Biochemist: The target is a CMP/dCMP-type deaminase domain-containing protein: MRPMTQEPTKRPDWDEYFMDIAHVVSKRGNCCRRKVAALIVRDRRIISTGYNGTPRGIDNCYEGGCPRCASDAPSGKSLGECICAHAEENAIVQAAYHGISVKDGSLYCTLSPCLMCTKMIINAGIKEVVYETEYHFTLQARDLFAAAGVLCRQFKRKQEPC

The starting minibinder is: SKMMEFMEILQDVIDQLEGEDREFLEDARQVVIIEHGEGASVNMALEMAIELSKLYYGKVDDLDYKAIIAEGIRKLQELLAQ

This is the structural model for those sequences.
């Protein structure tokens, strides 16, 4: 029986927990423009990770492997010409590469997903997307998540204690 | 090898923990295994493990568990310096 005046002390905020881990993973990002990471979680266990970067066998973005990232194109422009794979895409494909199902998982991503990744997330059977920073998150992507019954929500980091 | 010694340090820490604290370190090990299998060097994987361990050290209140995690971090840092 619990003490009447105290809460259990050992219950982490699972959103903050997984998002903090995602930020550590993002330090491996090989894109010269932006470092992004995603985790796929099921039953509170991490089953896949991903970060943005050029495909397997292609020079890292830092080495000029992606012409769009090396160009003067403004951030968010010419995204269709970029060959860097997105963190979400890589997390899903990495699971597939190893024969691991992501069905019914939750995807934690440091940035909001683009439309292409939205379609992949839906078709992979992921049921929840949690993102921290909104970056070119289109109405079309939001509408697709809603229509597909995928919960998509922004993680709001708690105010630092005083 | 450096990788084998690395995994032994992580496993030793995990084996001394229980419940949710053990599960976090198992999650950290899983992230490290995934990233190393995807091409991270042993040193990059060590750096990541140290960062994840420090993250969790800051969240643990149990003083015995904090000491276990701190010793693990120290061993990983020594291994990284080799």
């Amino acid at each position: 029986m619990r003490p009447m005046t105290q809460e259990p002390t050992k219950r982490p905020d699972w959103d903050e927990y997984f998002m903090d881990i995602a930020h550590v993973v993002s330090k491996r990002g090989n894109c010269c423009r932006r470092k992004v990471a995603a985790l796929i979680v099921r039953d509170r266990r991490i089953i896949s990770t991903g970060y943005n970067g050029t495909p397997r066998g292609i020079d890292n973005c830092y080495e000029g492997g992606c012409p769009r990232c090396a160009s003067d194109a403004p951030s968010g422009k010419s995204l269709g010409e970029c060959i860097c794979a997105h963190a979400e895409e890589n997390a899903i494909v990495q699971a597939a590469y190893h024969g691991i199902s992501v069905k019914d998982g939750s995807l934690y991503c440091t940035l909001s997903p683009c439309l292409m990744c939205t379609k992949m997330i839906i078709n992979a059977g992921i049921k929840e997307v949690v993102y921290e920073t909104e970056y070119h998150f289109t109405l079309q992507a939001r509408d697709l998540f809603a229509a597909a019954g995928v919960l998509c929500r922004q993680f709001k980091r708690k105010q630092e204690p005083c | 090898s450096k990788m084998m010694e690395f995994m032994e340090i992580l496993q030793d820490v995990i084996d001394q923990l229980e419940g949710e604290d053990r599960e976090f370190l198992e999650d950290a090990r899983q992230v490290v295994i995934i990233e190393h299998g995807e091409g991270a060097s042993v040193n990059m994987a060590l750096e990541m493990a140290i960062e994840l361990s420090k993250l969790y050290y800051g969240k643990v209140d149990d003083l015995d568990y904090k000491a276990i995690i701190a010793e693990g971090i120290r061993k990983l840092q020594e291994l990284l310096a080799q």

Structural biologist: All the structures and binding effects we discuss are computed predictions, not laboratory measurements.

Biochemist: Does p.Asp21Glu in the binder weaken its interaction with the target?

Structural biologist: No, the predicted interaction is essentially unaffected. Neither acid at this helix 2 position makes a steady target contact, although binder Val31 loses its packing on target Thr49. The starting design remains the running best.

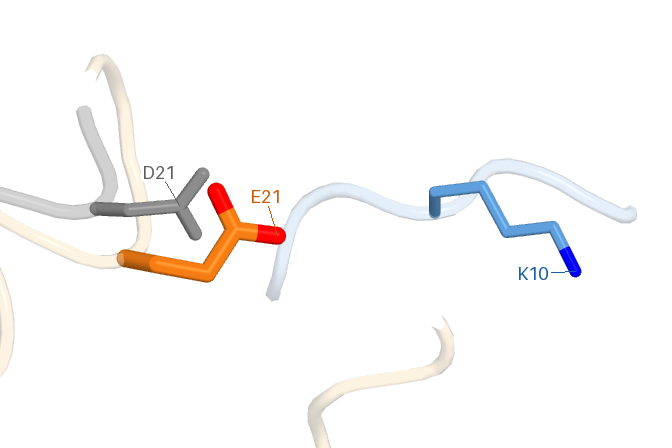
Binder mutation p.Asp21Glu, with the old side chain in gray, the new one in orange and target Lys10 in blue. Here and below, any dashes link polar atoms that lie close in one sampled model; a bond that most other predictions lack is treated as absent in the text.

Biochemist: Does p.Phe24Leu leave binding intact?

Structural biologist: Yes, and it improves predicted binding. In helix 2, Phe24 rests against target Tyr17. Leucine keeps that contact, adds a backbone hydrogen bond to it and reaches target Trp14, so a smaller hydrophobic group may fit these rings better. Binder Glu20 also gains contacts with target Trp14 and Arg44, while binder Asp27 loses its hydrogen bond to Tyr17. This becomes the running best.

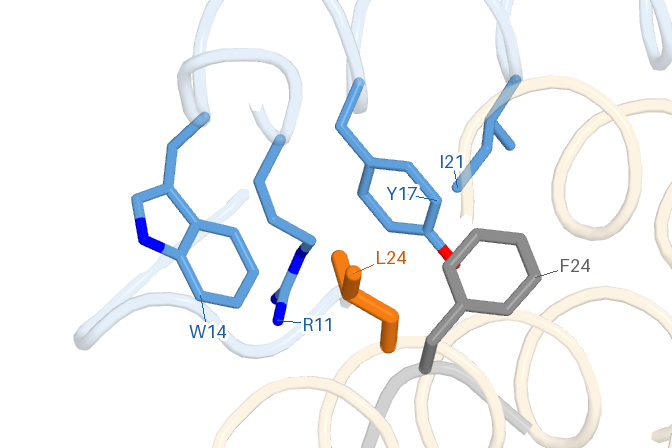
Mutation p.Phe24Leu with target Arg11, Trp14, Tyr17 and Ile21.

Biochemist: With p.Glu38Lys, is binding increased, decreased or unchanged?

Structural biologist: About unchanged, in the prediction. Glu38, in helix 2, forms a salt bridge with target Arg56 and a hydrogen bond with target His98. Lysine exchanges these for hydrogen bonds to target Thr49 and still lies against target Gln94, apparently an even trade. The running best stays.

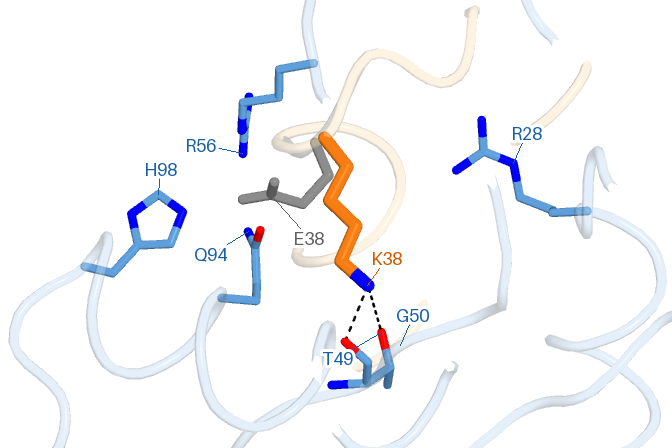
Mutation p.Glu38Lys with target Thr49, Arg56, Gln94 and His98.

Biochemist: Does p.Leu52Ile weaken the interaction?

Structural biologist: No, modelled binding is much the same. Both isomers cover target Ile21 and Val24 from helix 3. Binder Met48 gains contact with target Val24 and Val25 without evident benefit, and the variant is set aside.

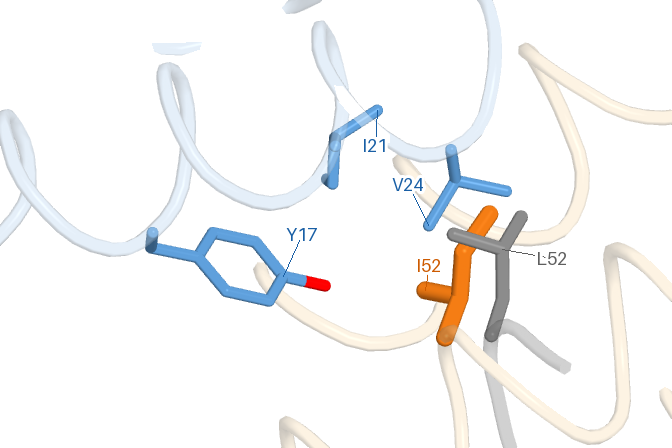
Mutation p.Leu52Ile with target Tyr17, Ile21 and Val24.

Biochemist: Do p.Asp27Asn, p.Glu38Lys and p.Leu52Ile together leave binding intact?

Structural biologist: Yes, and predicted binding improves greatly. In helix 2, Asn27 gives up aspartate's salt bridge with target Arg45 and hydrogen-bonds to the backbone of target Arg44 and Ile46. Binder Gln30 also bonds to the Ile46 backbone, while Lys38 and Ile52 make the contacts they make singly.

An amide can donate hydrogen bonds as well as accept them, which may suit this target strand. The other two mutations are neutral alone, but Asn27 is never tested by itself, so the gain could depend on the combination. All three join Leu24 in the running best.

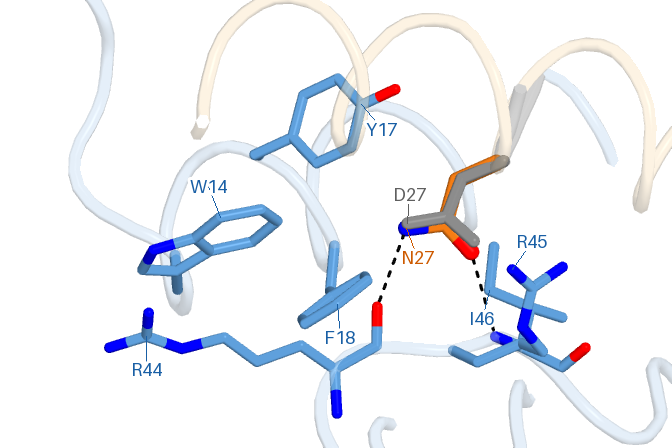
Mutation p.Asp27Asn with target Tyr17, Arg44, Arg45 and Ile46.

Biochemist: How would you classify the effect of p.Ile52Tyr: increased, decreased or unchanged binding?

Structural biologist: Essentially unchanged, as computed. Tyrosine covers target Ile21 and Val24 as isoleucine does, suggesting room for a larger group. Binder Val31 gains packing, while binder Gln30 loses its bond to the target backbone. The running best keeps Ile52.

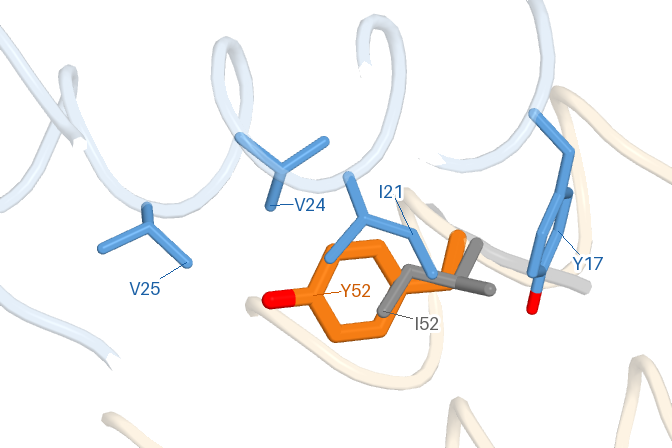
Mutation p.Ile52Tyr with target Tyr17, Ile21, Val24 and Val25.

Biochemist: Do p.Glu23Trp, p.Glu26Tyr and p.Lys59Tyr weaken the interaction?

Structural biologist: Yes, they are predicted to weaken it sharply. In helix 2, position 23 shifts from target Trp14 to Arg45, and position 26 loses its salt bridge to that arginine. In helix 3, Tyr59 retains lysine's contacts with target Arg11 and Pro12 but swaps a salt bridge with target Glu16 for a hydrogen bond to Asp20. Lost charge pairing is a plausible cause, though no single mutation can be blamed. None is kept.

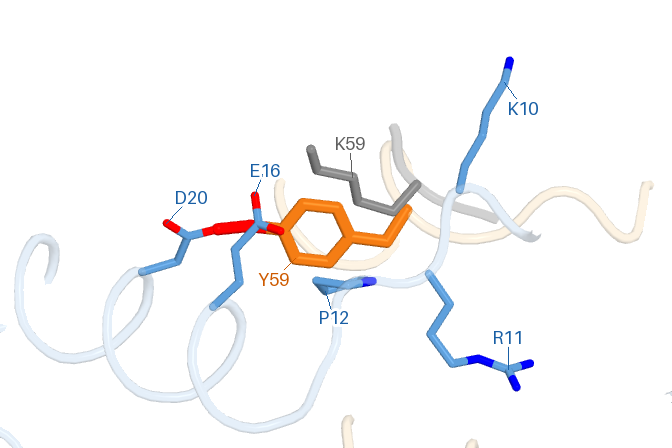
Mutation p.Lys59Tyr with target Arg11, Pro12, Glu16 and Asp20.

Biochemist: Does p.Lys38Arg leave binding intact?

Structural biologist: Yes, essentially untouched in the model. Arginine preserves the hydrogen bonds to target Thr49, adds one to target Gln94 and leans on target Tyr51. It also brings positive charge near target Arg28, which may cancel those gains. Lys38 stays.

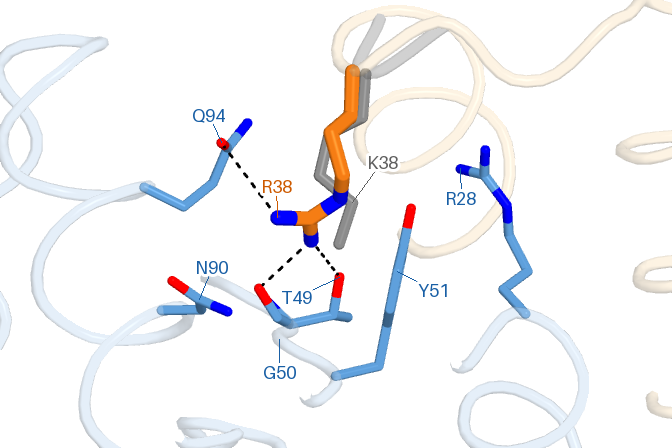
Mutation p.Lys38Arg with target Arg28, Thr49, Tyr51 and Gln94.

Biochemist: Is binding increased, decreased or unchanged by p.Lys38Thr, p.Ala40Trp and p.Met44Thr?

Structural biologist: Decreased, by a large predicted margin. Thr38 still touches target Gln94 but lacks lysine's bonds to target Thr49. In the binder's loop, Ala40 only grazes target Arg28, whereas tryptophan presses against it and target Tyr51. Thr44, in helix 3, maintains contact with Arg28, but binder Glu35 loses its salt bridge there. Added bulk may disturb this polar patch, although the mutations' effects cannot be separated. The running best stands.

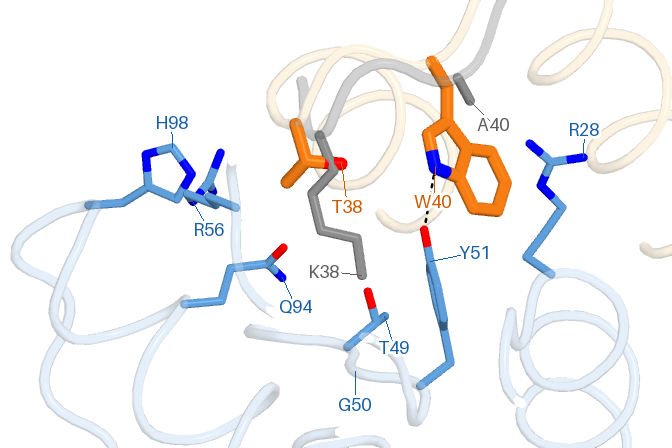
Mutations p.Lys38Thr and p.Ala40Trp with target Arg28, Thr49, Tyr51 and Gln94.

Biochemist: Does p.Lys38Ala weaken the interaction?

Structural biologist: No, the computed interaction hardly changes. Alanine loses the hydrogen bonds to target Thr49 and scarcely reaches target Gln94. Those bonds therefore seem dispensable, and their loss alone probably does not explain the previous variant. The running best retains lysine.

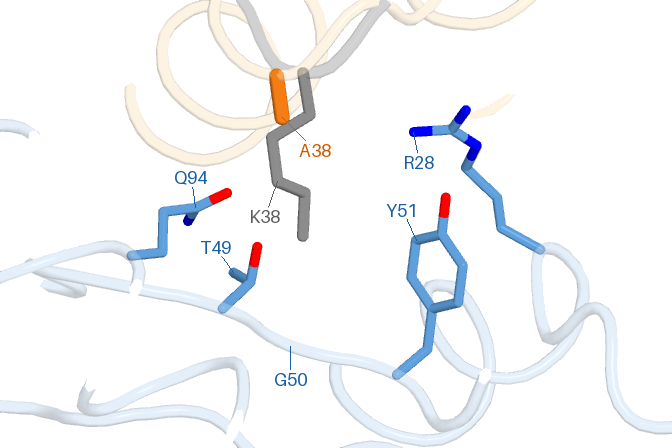
Mutation p.Lys38Ala with target Thr49 and Gln94.

Biochemist: Does p.Met48Ile leave binding intact?

Structural biologist: Yes, predicted binding is about the same. From helix 3, methionine spans target Val24, Val25 and Arg28, while isoleucine reaches only Arg28. Binder Val31 gains packing against target Ile46, perhaps compensating. Met48 stays.

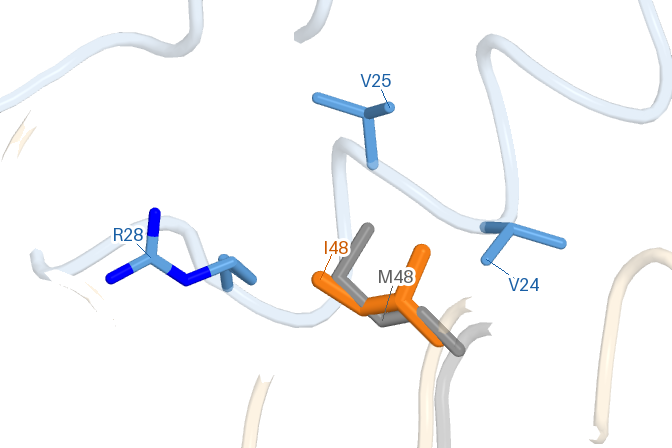
Mutation p.Met48Ile with target Val24, Val25 and Arg28.

Biochemist: How would you classify binding with p.Met44Leu, p.Glu51Lys and p.Lys59Ile?

Structural biologist: Greatly decreased, according to the prediction. All three lie in helix 3. Leu44 still meets target Arg28. Lys51 keeps contact with target Val24 but loses glutamate's salt bridge to target Lys27. Ile59 settles against target Tyr17, giving up the salt bridge to target Glu16 and the contacts with Arg11 and Pro12. This again suggests that matching charges matters, without isolating either pair. The variant is dropped.

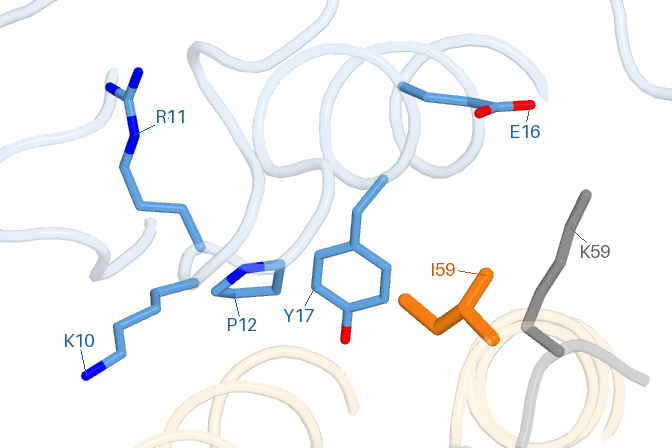
Mutation p.Lys59Ile with target Arg11, Pro12, Glu16 and Tyr17.

Biochemist: Does p.Asp61Met weaken the interaction?

Structural biologist: No, it is expected to be essentially unaffected. This loop aspartate touches target Lys10, whereas methionine finds no steady partner. The salt bridges from binder Asp21 to target Arg11 and binder Glu35 to target Arg28 also disappear, so apparently not every charge pair is essential. Asp61 is retained.

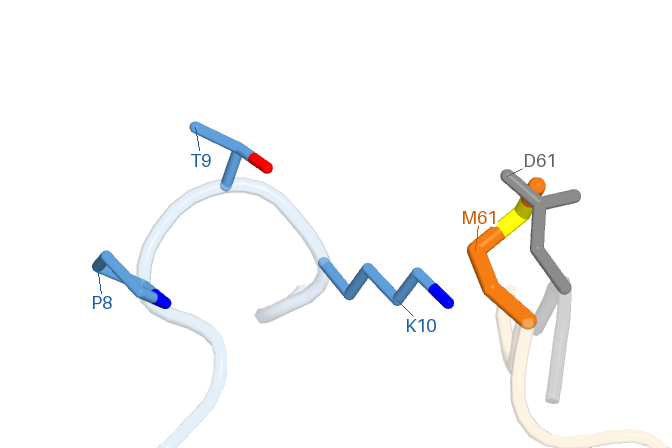
Mutation p.Asp61Met with target Pro8, Thr9 and Lys10.

Biochemist: Do p.Glu20Gly, p.Glu26Ala and p.Leu55Phe leave binding intact?

Structural biologist: No, they severely impair modelled binding. Gly20 loses glutamate's salt bridges to target Arg11 and Arg44 and most of its contact with target Trp14. Ala26 loses the bridge to target Arg45. In helix 3, Phe55 keeps contact with target Asp20 and adds Val24. Removing acids that face arginines could explain the decline, and glycine may also loosen helix 2, but the individual costs are unknown. None is carried forward.

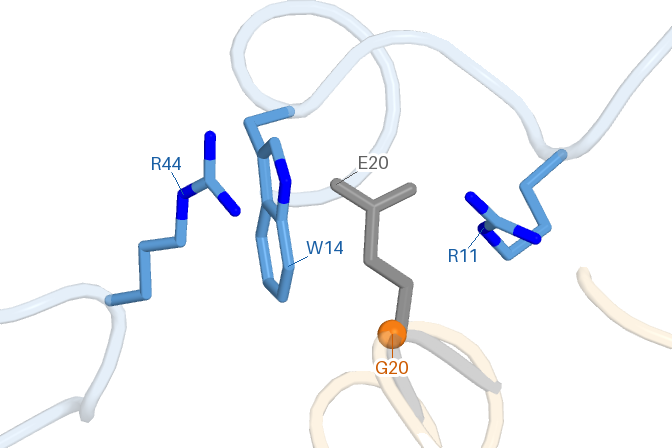
Mutation p.Glu20Gly with target Arg11, Trp14 and Arg44.

Biochemist: With p.Asn27Tyr, p.Glu35Ser and p.Ile52Trp, is binding increased, decreased or unchanged?

Structural biologist: Predicted binding is much decreased. The binder cannot be placed reliably, so there are no new contacts to interpret. Beforehand, Asn27 bonds to the target backbone, Glu35 engages target Arg28 and Thr49, and Ile52 covers target Ile21 and Val24. Two bulky rings and a shortened polar side chain might disrupt that fit, but this is conjecture. The running best holds.

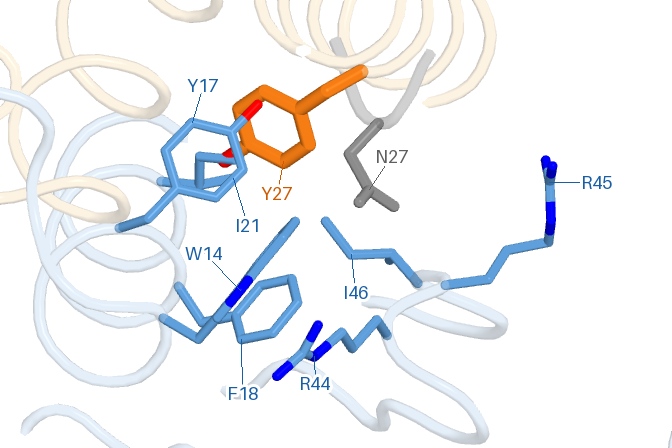
Mutation p.Asn27Tyr, laid onto the earlier design's pose, with target Tyr17, Arg44, Arg45 and Ile46.

Biochemist: Does p.Ala28Val weaken the interaction?

Structural biologist: No, the predicted interaction tightens. Both alanine and valine merely brush target Tyr17 from helix 2, and binder Asp21 loses its salt bridge to target Arg11, so the contacts do not explain the gain. Val28 enters the running best.

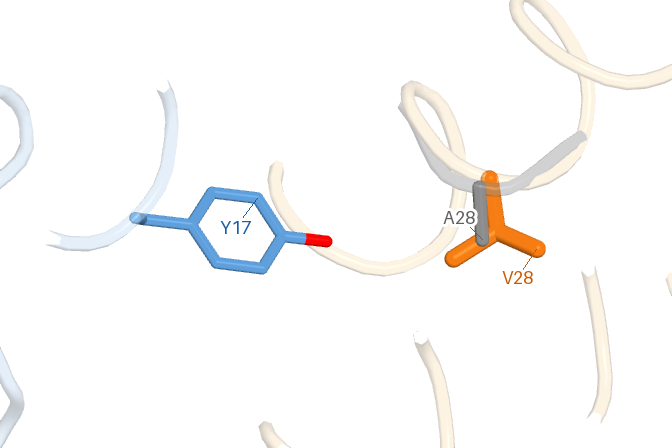
Mutation p.Ala28Val with target Tyr17.

Biochemist: Does p.Met44Glu leave binding intact?

Structural biologist: Yes, computed binding is essentially untouched. Met44 now only skims target Arg28, and glutamate forms a salt bridge with it, while binder Met48 loses contact with target Val25. That loss, or the cost of drawing charges out of water, may offset the new pair. The mutation is not kept.

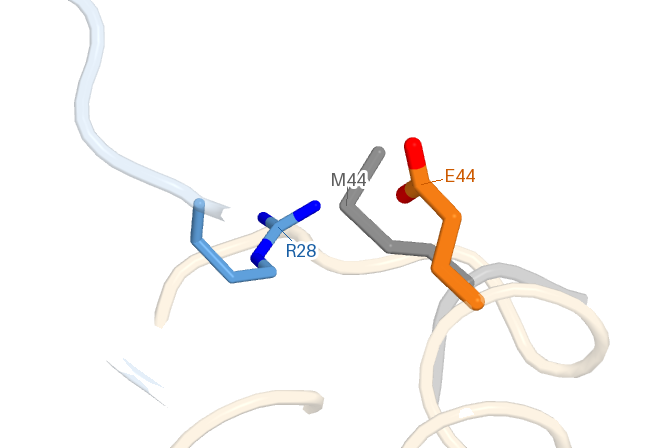
Mutation p.Met44Glu with target Arg28.

Biochemist: Which design is best overall?

Structural biologist: The one carrying p.Phe24Leu, p.Asp27Asn, p.Ala28Val, p.Glu38Lys and p.Leu52Ile. It is predicted to bind far better than the start, with a confidently modelled interface. Its sequence is: SKMMEFMEILQDVIDQLEGEDRELLENVRQVVIIEHGKGASVNMALEMAIEISKLYYGKVDDLDYKAIIAEGIRKLQELLAQ

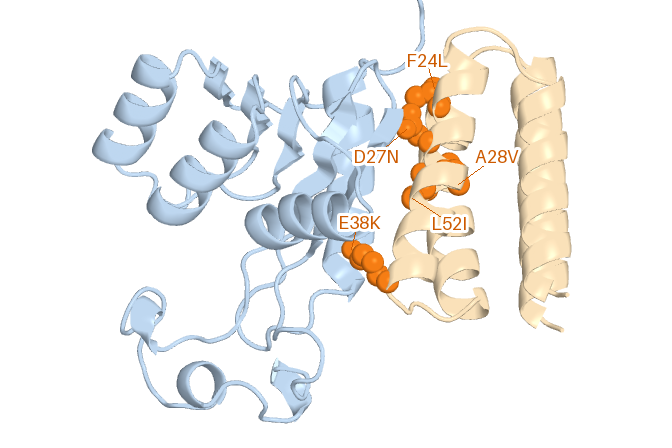
The whole final complex, with the target in pale blue, the binder in pale orange and side chains that differ from the start as orange spheres.

Biochemist: What does this target want from a binder?

Structural biologist: On binder helix 2, the predictions favor leucine over phenylalanine at 24, against target Trp14 and Tyr17, and valine over alanine at 28. The favored arrangement also has the amides of binder Asn27 and Gln30 bonding to the target backbone around Ile46, although Asn27 is supported only in combination. Farther along, binder Ile34 lies on target Ser48 and Thr49, and binder Glu35 pairs with target Arg28.

On helix 3, they favor hydrophobic side chains at 48 and 52 over target Ile21, Val24 and Val25, with some latitude in shape. Around these contacts they favor complementary charges: acids at binder 20, 23 and 26 toward target Arg11, Arg44 and Arg45, an acid at 51 for target Lys27, and lysine at 59 for target Glu16 and Asp20. That evidence comes from grouped mutations.

Binder position 38 tolerates varied side chains, and extra polar contacts there or at 44 bring no clear predicted gain. The things to avoid are stripping several charged side chains from those pairings at once, and combining bulky aromatics at 27 or 40 with the loss of other polar contacts.